# Nanobody substitutions against ClpS

The target is the bacterial ATP-dependent Clp protease adaptor protein ClpS.

Target sequence: MKTELFPHLETIGEPESDTATIERFDAIEDNFAKAGNGYRVLLYNDDHTEVDDVIKQIIKATQCSVDKAVQIMLEAHHKGRAICYRGAREKCQKVALVLREIRLQCEVDCD

Starting nanobody, numbered sequentially: QVQLVESGGGLVQPGRSLRLSCAASGYTGDFFLMAWYRQAPGKQRELVASITIVGSPNYADSVKGRFTISRDNGKNTVYLQMNSLKPEDTAVYYCNVNMRSYWGQGTQVTVSS

The predicted pose of the binder on its target:
């Protein structure tokens, strides 16, 4: 589900170089502004879905900018997965549901 | 069908410059990502530079500071300005859109004394 109230909710996840600490900012919250623990949505690489459909779905799910969506897609492609959203559990679950509408592989977890 | 037409390659001496162009057509969606790849004989095709639809560039380490990627969204055209060319830049250069598996003929760049 998309919410226009959160057009600025996109947050950049930790770089992929954080294989030991990919969840540096874990926070349970409605927005991405706070430091701390929370939930995240991991998007996995998909060799079956056209790139433009992946990018559009990331935008639909997370309300991030086009440029951010392209960067998330590139990271998932190059590193196998990317953090596409951080926030409260319920919002992360909604983001994951939207991503799954076109059968993208994703996961919601904490830390 | 997506069609990609690369141009601007040639034979040049080390230290010189070339400007590559690639026109993309036949796609009904947005060109969210345009890129240049290159392939030297006996090597795998590698990413040289990419640029997003909003103009955010990315470069391979081997070309940072020497190459500049740009695009004209009105013409669906991507460019690669290649300065300070080195023999190791010798390759066939290919453009690409949205990481698709479609490739054009490429344009040969040869840097040689």
């Amino acid at each position: 589900m998309k919410t226009e109230l959160f057009p600025h909710l996109e947050t950049i996840g930790e770089p992929e170089s954080d294989t030991a600490t990919i969840e540096r900012f874990d926070a349970i919250e409605d927005n991405f502004a706070k430091a701390g623990n929370g939930y995240r949505v991991l998007l996995y690489n998909d060799d079956h879905t056209e790139v433009d459909d992946v990018i559009k779905q990331i935008i639909k799910a997370t309300q991030c900018s086009v440029d951010k969506a392209v960067q998330i897609m590139l990271e998932a492609h190059h590193k196998g997965r990317a953090i596409c959203y951080r926030g409260a559990r319920e919002k992360c679950q909604k983001v994951a549901l939207v991503l799954r509408e076109i059968r993208l592989q994703c996961e919601v977890d904490c830390d | 069908q997506v069609q990609l037409v690369e141009s601007g390659g040639g034979l040049v001496q080390p230290g010189r410059s070339l400007r590559l162009s690639c026109a993309a057509s036949g796609y009904t969606g947005d060109f969210f990502l345009m890129a240049w790849y290159r392939q030297a004989p006996g090597k795998q095709r590698e990413l040289v530079a990419s640029i997003t639809i909003v103009g955010s560039p990315n470069y391979a380490d081997s070309v940072k500071g020497r190459f500049t990627i740009s695009r004209d969204n009105g013409k669906n055209t991507v460019y690669l300005q290649m300065n300070s060319l080195k023999p190791e830049d010798t390759a066939v250069y290919y453009c690409n859109v949205n990481m698709r598996s479609y490739w054009g003929q490429g344009t040969q760049v040869t840097v040689s004394s």

The structures and binding effects described here are all computed predictions, not measurements.

## Round 1: Phe32Tyr/Met99Leu

The binder's Phe32, in CDR1, rests against target Asp52, Ile55, Lys56 and Val66, while its Met99, in CDR3, lies on target Met73, Leu74 and His77. With both replaced, predicted binding is essentially unchanged, and the starting nanobody remains the working design.

The pose shifts: Tyr32 trades target Lys56 for Val70, and Leu99 trades Leu74 for Phe6 and Val51. These exchanges may roughly cancel.

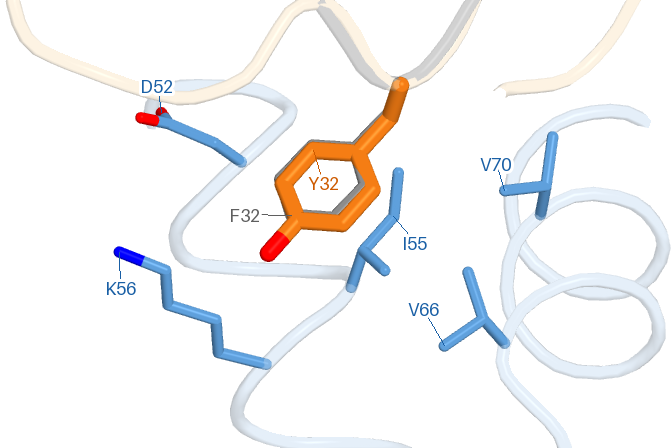
Phe32Tyr beside target Asp52, Ile55, Lys56, Val66 and Val70, with the old side chain gray, the new one orange and target residues blue. Each close-up shows one of several predicted models, with close polar atoms joined by dashes; only those that persist from model to model count as bonds in the text.

## Round 2: Val54Thr/Asn98Gly

Binder Val54, in CDR2, leans on target Asp67, and Asn98, in CDR3, on target Val51. The predicted effect is positive, and both substitutions enter the working design.

Threonine is similar in size to valine but has a hydroxyl, which hydrogen-bonds to Asp67 and plausibly suits that carboxylate better. Gly98 only grazes Val51. Binder Asp30 gains a salt bridge to target Lys56 and a backbone hydrogen bond to Asp52, despite nearing its like charge, while binder Arg100 loses its salt bridge to Glu50. Neither substitution can be credited alone.

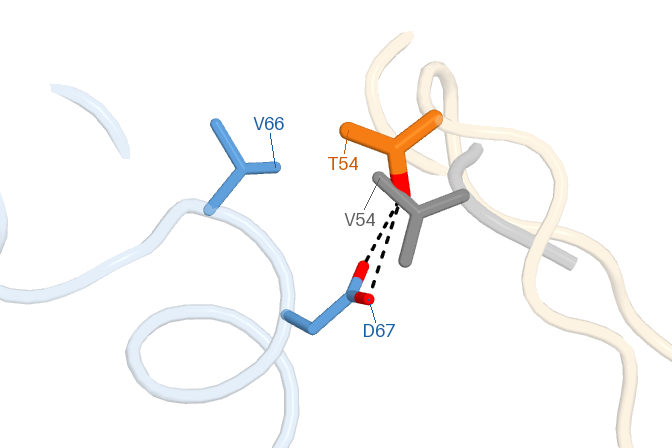
Val54Thr with target Val66 and Asp67.

## Round 3: Phe32Tyr/Met99Gly

Binder Phe32 now adds a backbone hydrogen bond with target Asp52 to its packing, and Met99 covers target Met73 and His77. This pair is predicted to weaken binding and is dropped.

Tyr32 keeps the old contacts and reaches target Ile59, but Gly99 has no side chain to cover Met73 and His77. That lost packing probably outweighs a new backbone hydrogen bond between binder Gly98 and target Val51.

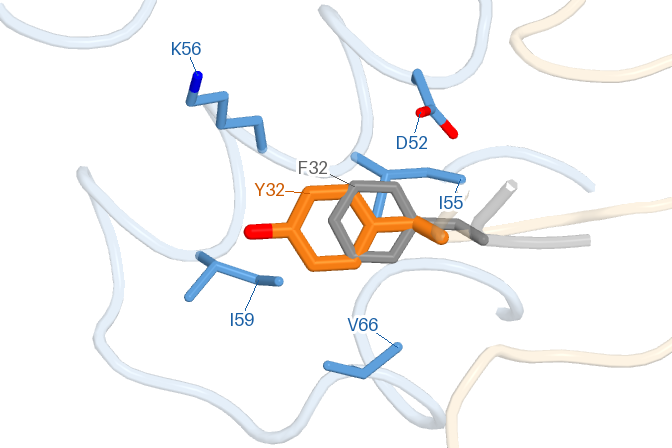
Phe32Tyr among target Asp52, Ile55, Lys56, Ile59 and Val66.

## Round 4: Phe31Pro/Met99Leu

In CDR1, binder Phe31 hydrogen-bonds through its backbone to target Asp52, while Met99 sits on target Met73 and His77. Predicted binding is improved, and the variant becomes the working design.

Leu99 extends the packing to target Val51 and Leu74, suggesting that a branched hydrophobic side chain fits this patch. Pro31 gives up the hydrogen bond, and binder Asp30 loses its interactions with Asp52 and Lys56, though proline may steady the loop. Leu99 brought no net gain alongside Tyr32, so context may matter.

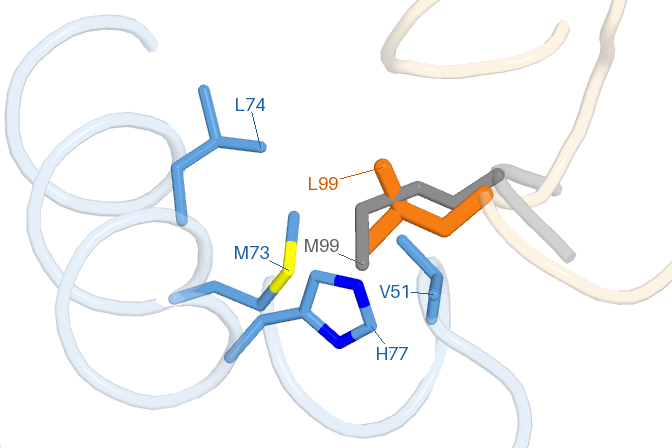
Met99Leu with target Val51, Met73, Leu74 and His77.

## Round 5: Phe32Leu/Arg100Asn

Binder Phe32 spans target Asp52, Ile55, Lys56 and Val66. Arg100, in CDR3, now forms a salt bridge with target Asp47 and lies against His77. The calculation disfavors the pair, which is discarded.

In a shifted pose, Leu32 loses Val66 and the backbone hydrogen bond to Asp52, and neutral Asn100 merely brushes His77. Reduced packing and the missing charge pair could both contribute.

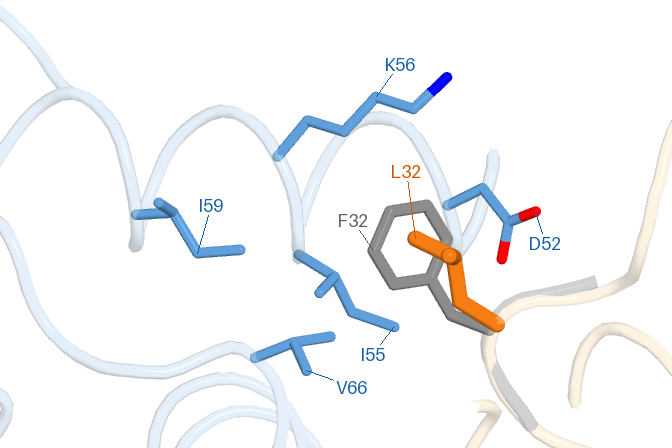
Phe32Leu near target Asp52, Ile55, Lys56 and Val66.

## Round 6: Leu33Phe/Arg100Asn

Binder Leu33, in CDR1, touches target Val70 and Leu74, and Arg100 pairs with target Asp47. The predicted effect is strongly negative, so the working design stands.

Phe33 additionally reaches target Val51 and Met73, but Asn100 offers Asp47 only a hydrogen bond, and binder Tyr27 stops packing on Asp52. The lost salt bridge is again a suspect, and the larger ring may nudge CDR1 out of place.

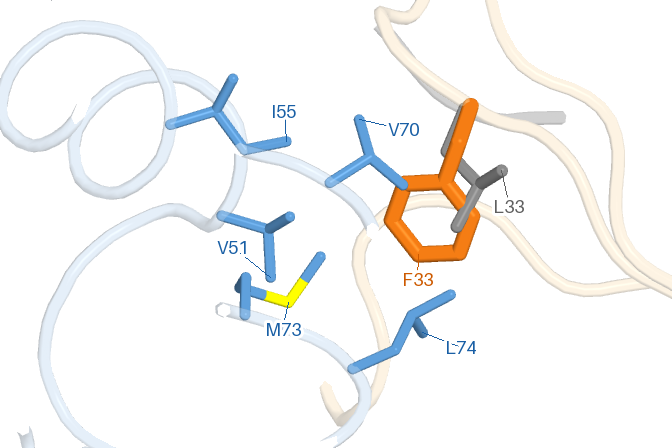
Leu33Phe with target Val51, Val70, Met73 and Leu74.

## Round 7: Phe32Trp/Ser56Ala

Binder Phe32 stretches from target Asp52 to Val66, while Ser56, in CDR2, hydrogen-bonds to target Asp67. The pair is computed to be highly unfavorable and is not kept.

Alanine lacks the hydroxyl for that bond. Trp32 misses Val66 despite its size, and binder Leu33 loses target Leu74, hinting that the bulkier ring seats poorly.

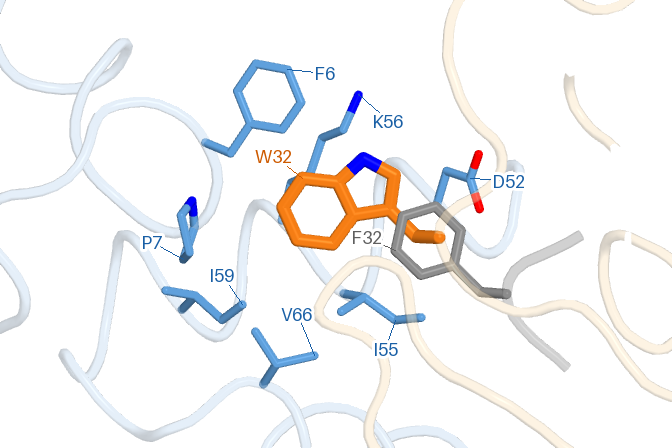
Phe32Trp near target Asp52, Ile55, Lys56 and Val66.

## Round 8: Asp30Thr/Leu33Phe

Binder Asp30, in CDR1, now only skims target Asp52, and Leu33 lies on target Val70 and Leu74. Predicted binding is reduced, and both substitutions are set aside.

Thr30 stays peripheral, and Phe33 again adds target Val51 and Met73. Binder Tyr37 gains target His78, but Ser56 loses its bond to Asp67, and Tyr27 and Thr54 lose packing. Extra contact at position 33 seems to come at the expense of other sites.

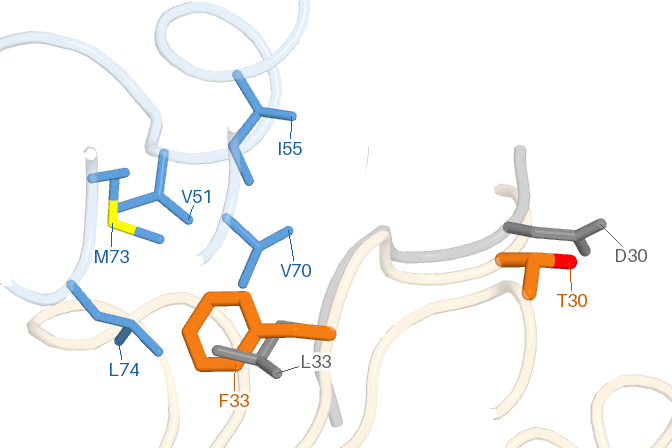
Asp30Thr/Leu33Phe with target Val51, Val70, Met73 and Leu74.

## Round 9: Gly98Met/Leu99Trp

Binder Gly98 hardly meets target Val51, whereas Leu99 nestles among target Val51, Met73, Leu74 and His77. These substitutions are predicted to weaken binding greatly and are rejected.

No reliable pose emerges, so contacts cannot explain the result. Enlarging both neighbors may overcrowd CDR3.

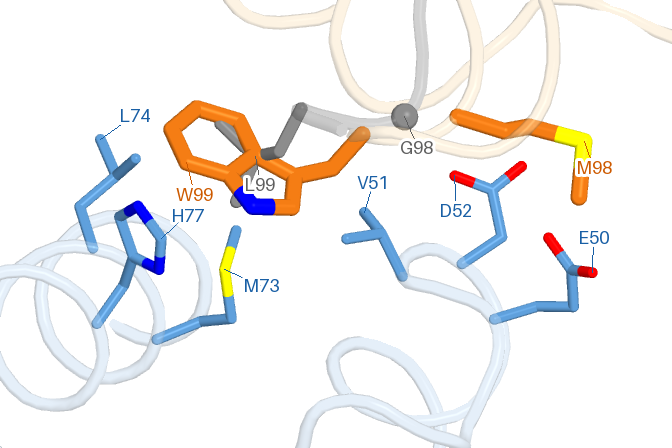
Gly98Met/Leu99Trp near target Val51, Met73, Leu74 and His77.

## Round 10: Tyr27Ile/Phe32Ile

In CDR1, binder Tyr27 both packs against and hydrogen-bonds to target Asp52, while Phe32 reaches across to target Val66. The predicted effect is negative, leaving the working design as it was.

Ile27 makes no lasting contact with the target, and Ile32 and binder Thr54 both lose Val66. The shorter aliphatic side chains appear to lack the reach of the rings.

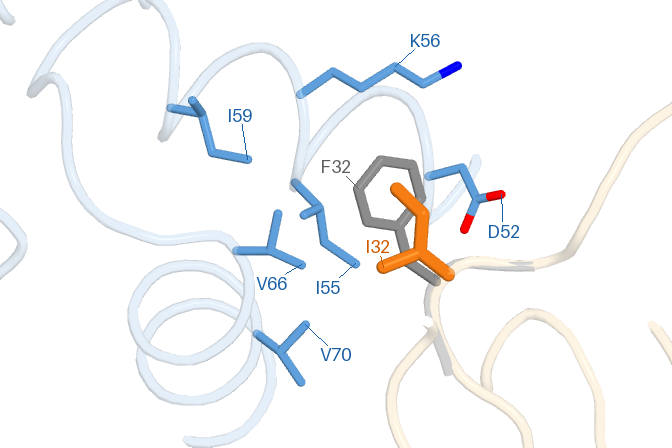
Phe32Ile near target Asp52, Ile55, Lys56 and Val66.

## Round 11: Tyr27His/Gly98Ser

Binder Tyr27 engages target Asp52, and Gly98 sits at the edge of target Val51. The calculation strongly disfavors this variant, and it is dropped.

His27 and Ser98 both hydrogen-bond to Asp52, but the tyrosine's packing is gone, as are binder Phe32's backbone bond to Asp52 and Leu99's contact with Val51. The new bonds may displace better interactions, although the contacts do not fully explain so large a drop.

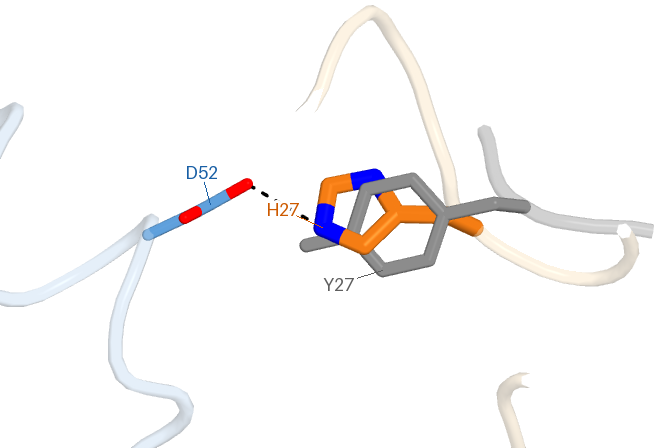
Tyr27His with target Asp52.

## Round 12: Thr52Arg/Leu99Gly

Binder Thr52, in CDR2, hydrogen-bonds to target Asp67 and touches Val70, while Leu99 covers the patch around target Met73. Predicted binding is sharply reduced, and neither substitution is retained.

The pose is too uncertain to read. Arginine may be too long for this site despite complementing Asp67 in charge, and glycine removes the hydrophobic side chain at position 99.

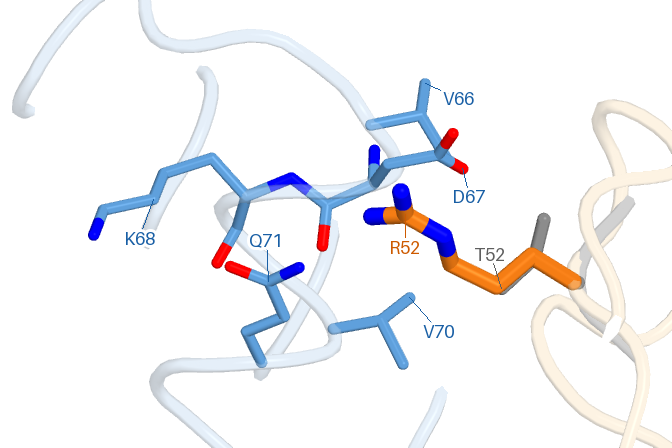
Thr52Arg, laid onto the working design's pose, near target Asp67 and Val70.

## Round 13: Pro31Ala/Thr54Leu

Binder Pro31 scarcely contacts target Asp52, and Thr54 rests on target Val66 while hydrogen-bonding to Asp67. The change is computed to be unfavorable and is not adopted.

Ala31 is just as peripheral, and Leu54 touches Val66 and Asp67 without the hydrogen bond. Losing the hydroxyl, and perhaps proline's rigidity, seems to outweigh new hydrogen bonds from binder Arg100 and Ser101.

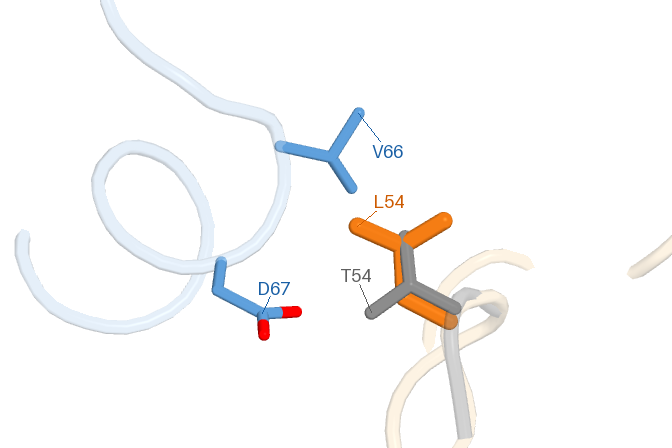
Thr54Leu with target Val66 and Asp67.

## Round 14: Asp30Ser/Leu99Arg

Binder Asp30 lies at the fringe of target Asp52, and Leu99 contacts target Val51, Met73, Leu74 and His77. The predicted effect is strongly negative, so the pair is discarded.

The pose moves, Ser30 has no steady contact, and Arg99 leaves the patch for target Glu50. Binder Tyr27, Leu33 and Thr54 also lose packing. A charged side chain probably suits this largely nonpolar surface badly.

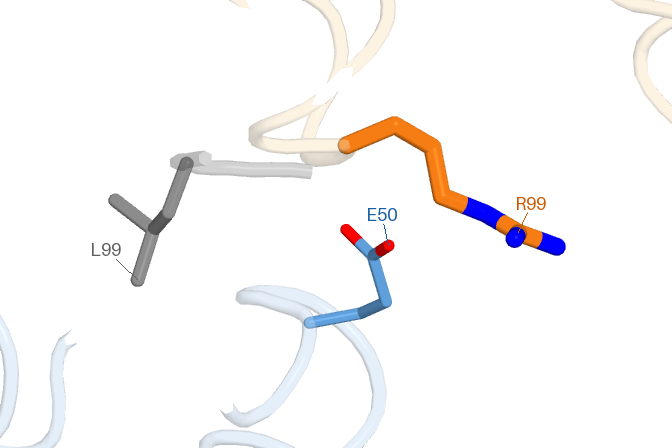
Leu99Arg beside target Glu50.

## Round 15: Phe32Trp/Thr54Asp

Binder Phe32 and Thr54 both touch target Val66, and Thr54 also bonds to target Asp67. The pair is predicted to weaken binding, and the working design is kept.

Trp32 preserves the old contacts, though binder Leu33 again loses target Leu74. Asp54 brings negative charge near Asp67, and the hydrogen bonds to it from binder positions 52, 54 and 56 all vanish, consistent with repulsion.

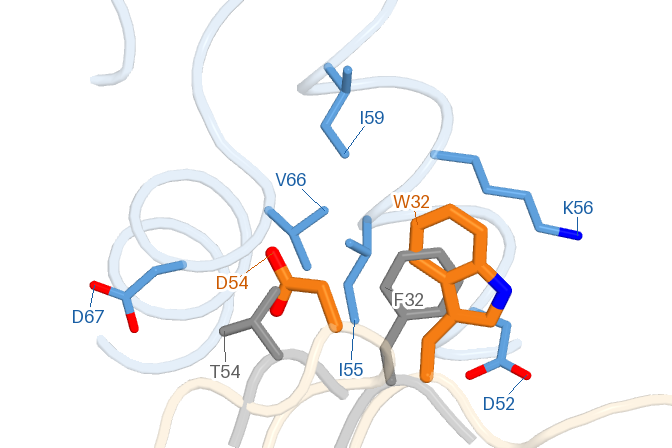
Phe32Trp/Thr54Asp with target Asp52, Ile55, Lys56, Val66 and Asp67.

## Round 16: Phe32Leu/Thr54Leu

Binder Phe32 packs from target Asp52 to Val66, and Thr54 links target Val66 and Asp67. Placing leucine at both is disfavored by the calculation and is not carried forward.

Leu32 again falls short of Val66, and Leu54 no longer engages Asp67. Binder Ile53 picks up Val66, apparently without making up the difference.

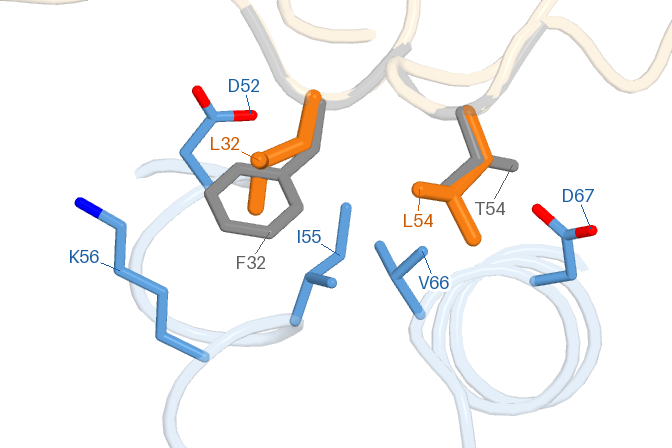
Phe32Leu/Thr54Leu with target Asp52, Ile55, Lys56, Val66 and Asp67.

## Round 17: Pro31Gly/Leu99Asn

Binder Pro31 barely meets target Asp52, while Leu99 occupies the patch around target Met73. Predicted binding is reduced, and the variant is dropped.

In an altered pose, the backbones of Gly31 and binder Asp30 bond to target Asp52, and Asp30 pairs with Lys56 again. Polar Asn99 leaves the patch, however, and binder Tyr27, Leu33 and Thr54 lose packing, which the polar gains seem unable to offset.

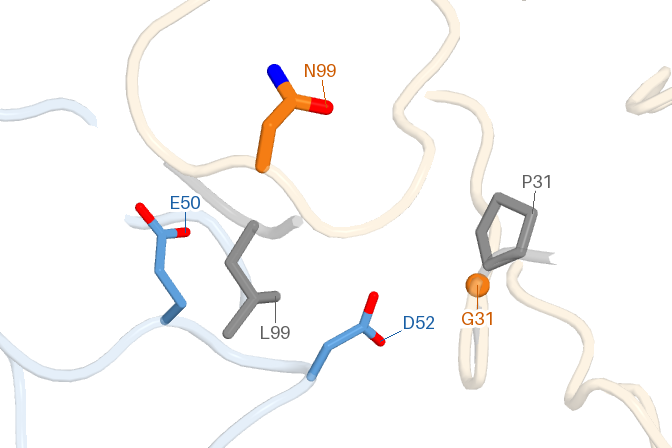
Pro31Gly/Leu99Asn near target Glu50 and Asp52.

## What the predictions favor against ClpS

The best design is that of round 4, carrying Phe31Pro/Val54Thr/Asn98Gly/Met99Leu. Its predicted binding is greatly improved over the start, and its interface is modelled with moderate confidence.

Final sequence: QVQLVESGGGLVQPGRSLRLSCAASGYTGDPFLMAWYRQAPGKQRELVASITITGSPNYADSVKGRFTISRDNGKNTVYLQMNSLKPEDTAVYYCNVGLRSYWGQGTQVTVSS

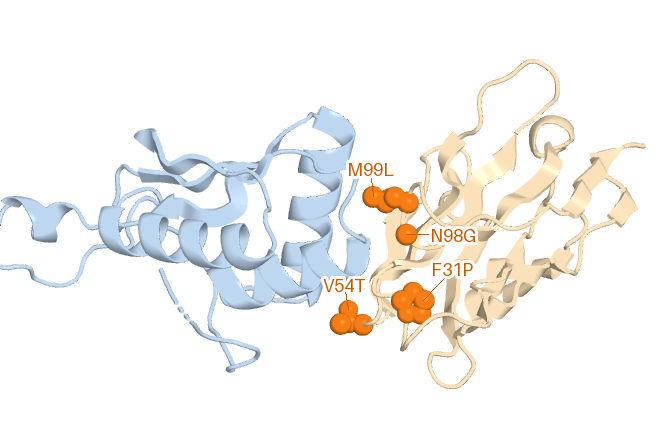
The final complex, with the target pale blue, the binder pale orange and side chains that differ from the start as orange spheres.

Because substitutions came in pairs, preferences at single positions are inferences. The predictions favor a medium-sized hydrophobic side chain at binder position 99, with leucine covering target Val51, Met73, Leu74 and His77. They favor phenylalanine at 32, against target Asp52, Ile55, Lys56 and Val66, though tyrosine may be tolerated, and leucine at 33, against Val70 and Leu74.

The target's acidic residues call for polar partners: small hydroxyl side chains at binder positions 52, 54 and 56 for Asp67, tyrosine at 27 for Asp52, and arginine at 100 for Asp47. Binder Pro31 and Gly98 make little contact and may help through loop shape.

The calculations argue against glycine or polar, charged or very bulky residues at 99, tryptophan or aliphatic residues at 32, and a ring at 33. They also disfavor removing the hydroxyls around target Asp67 or placing negative charge beside it.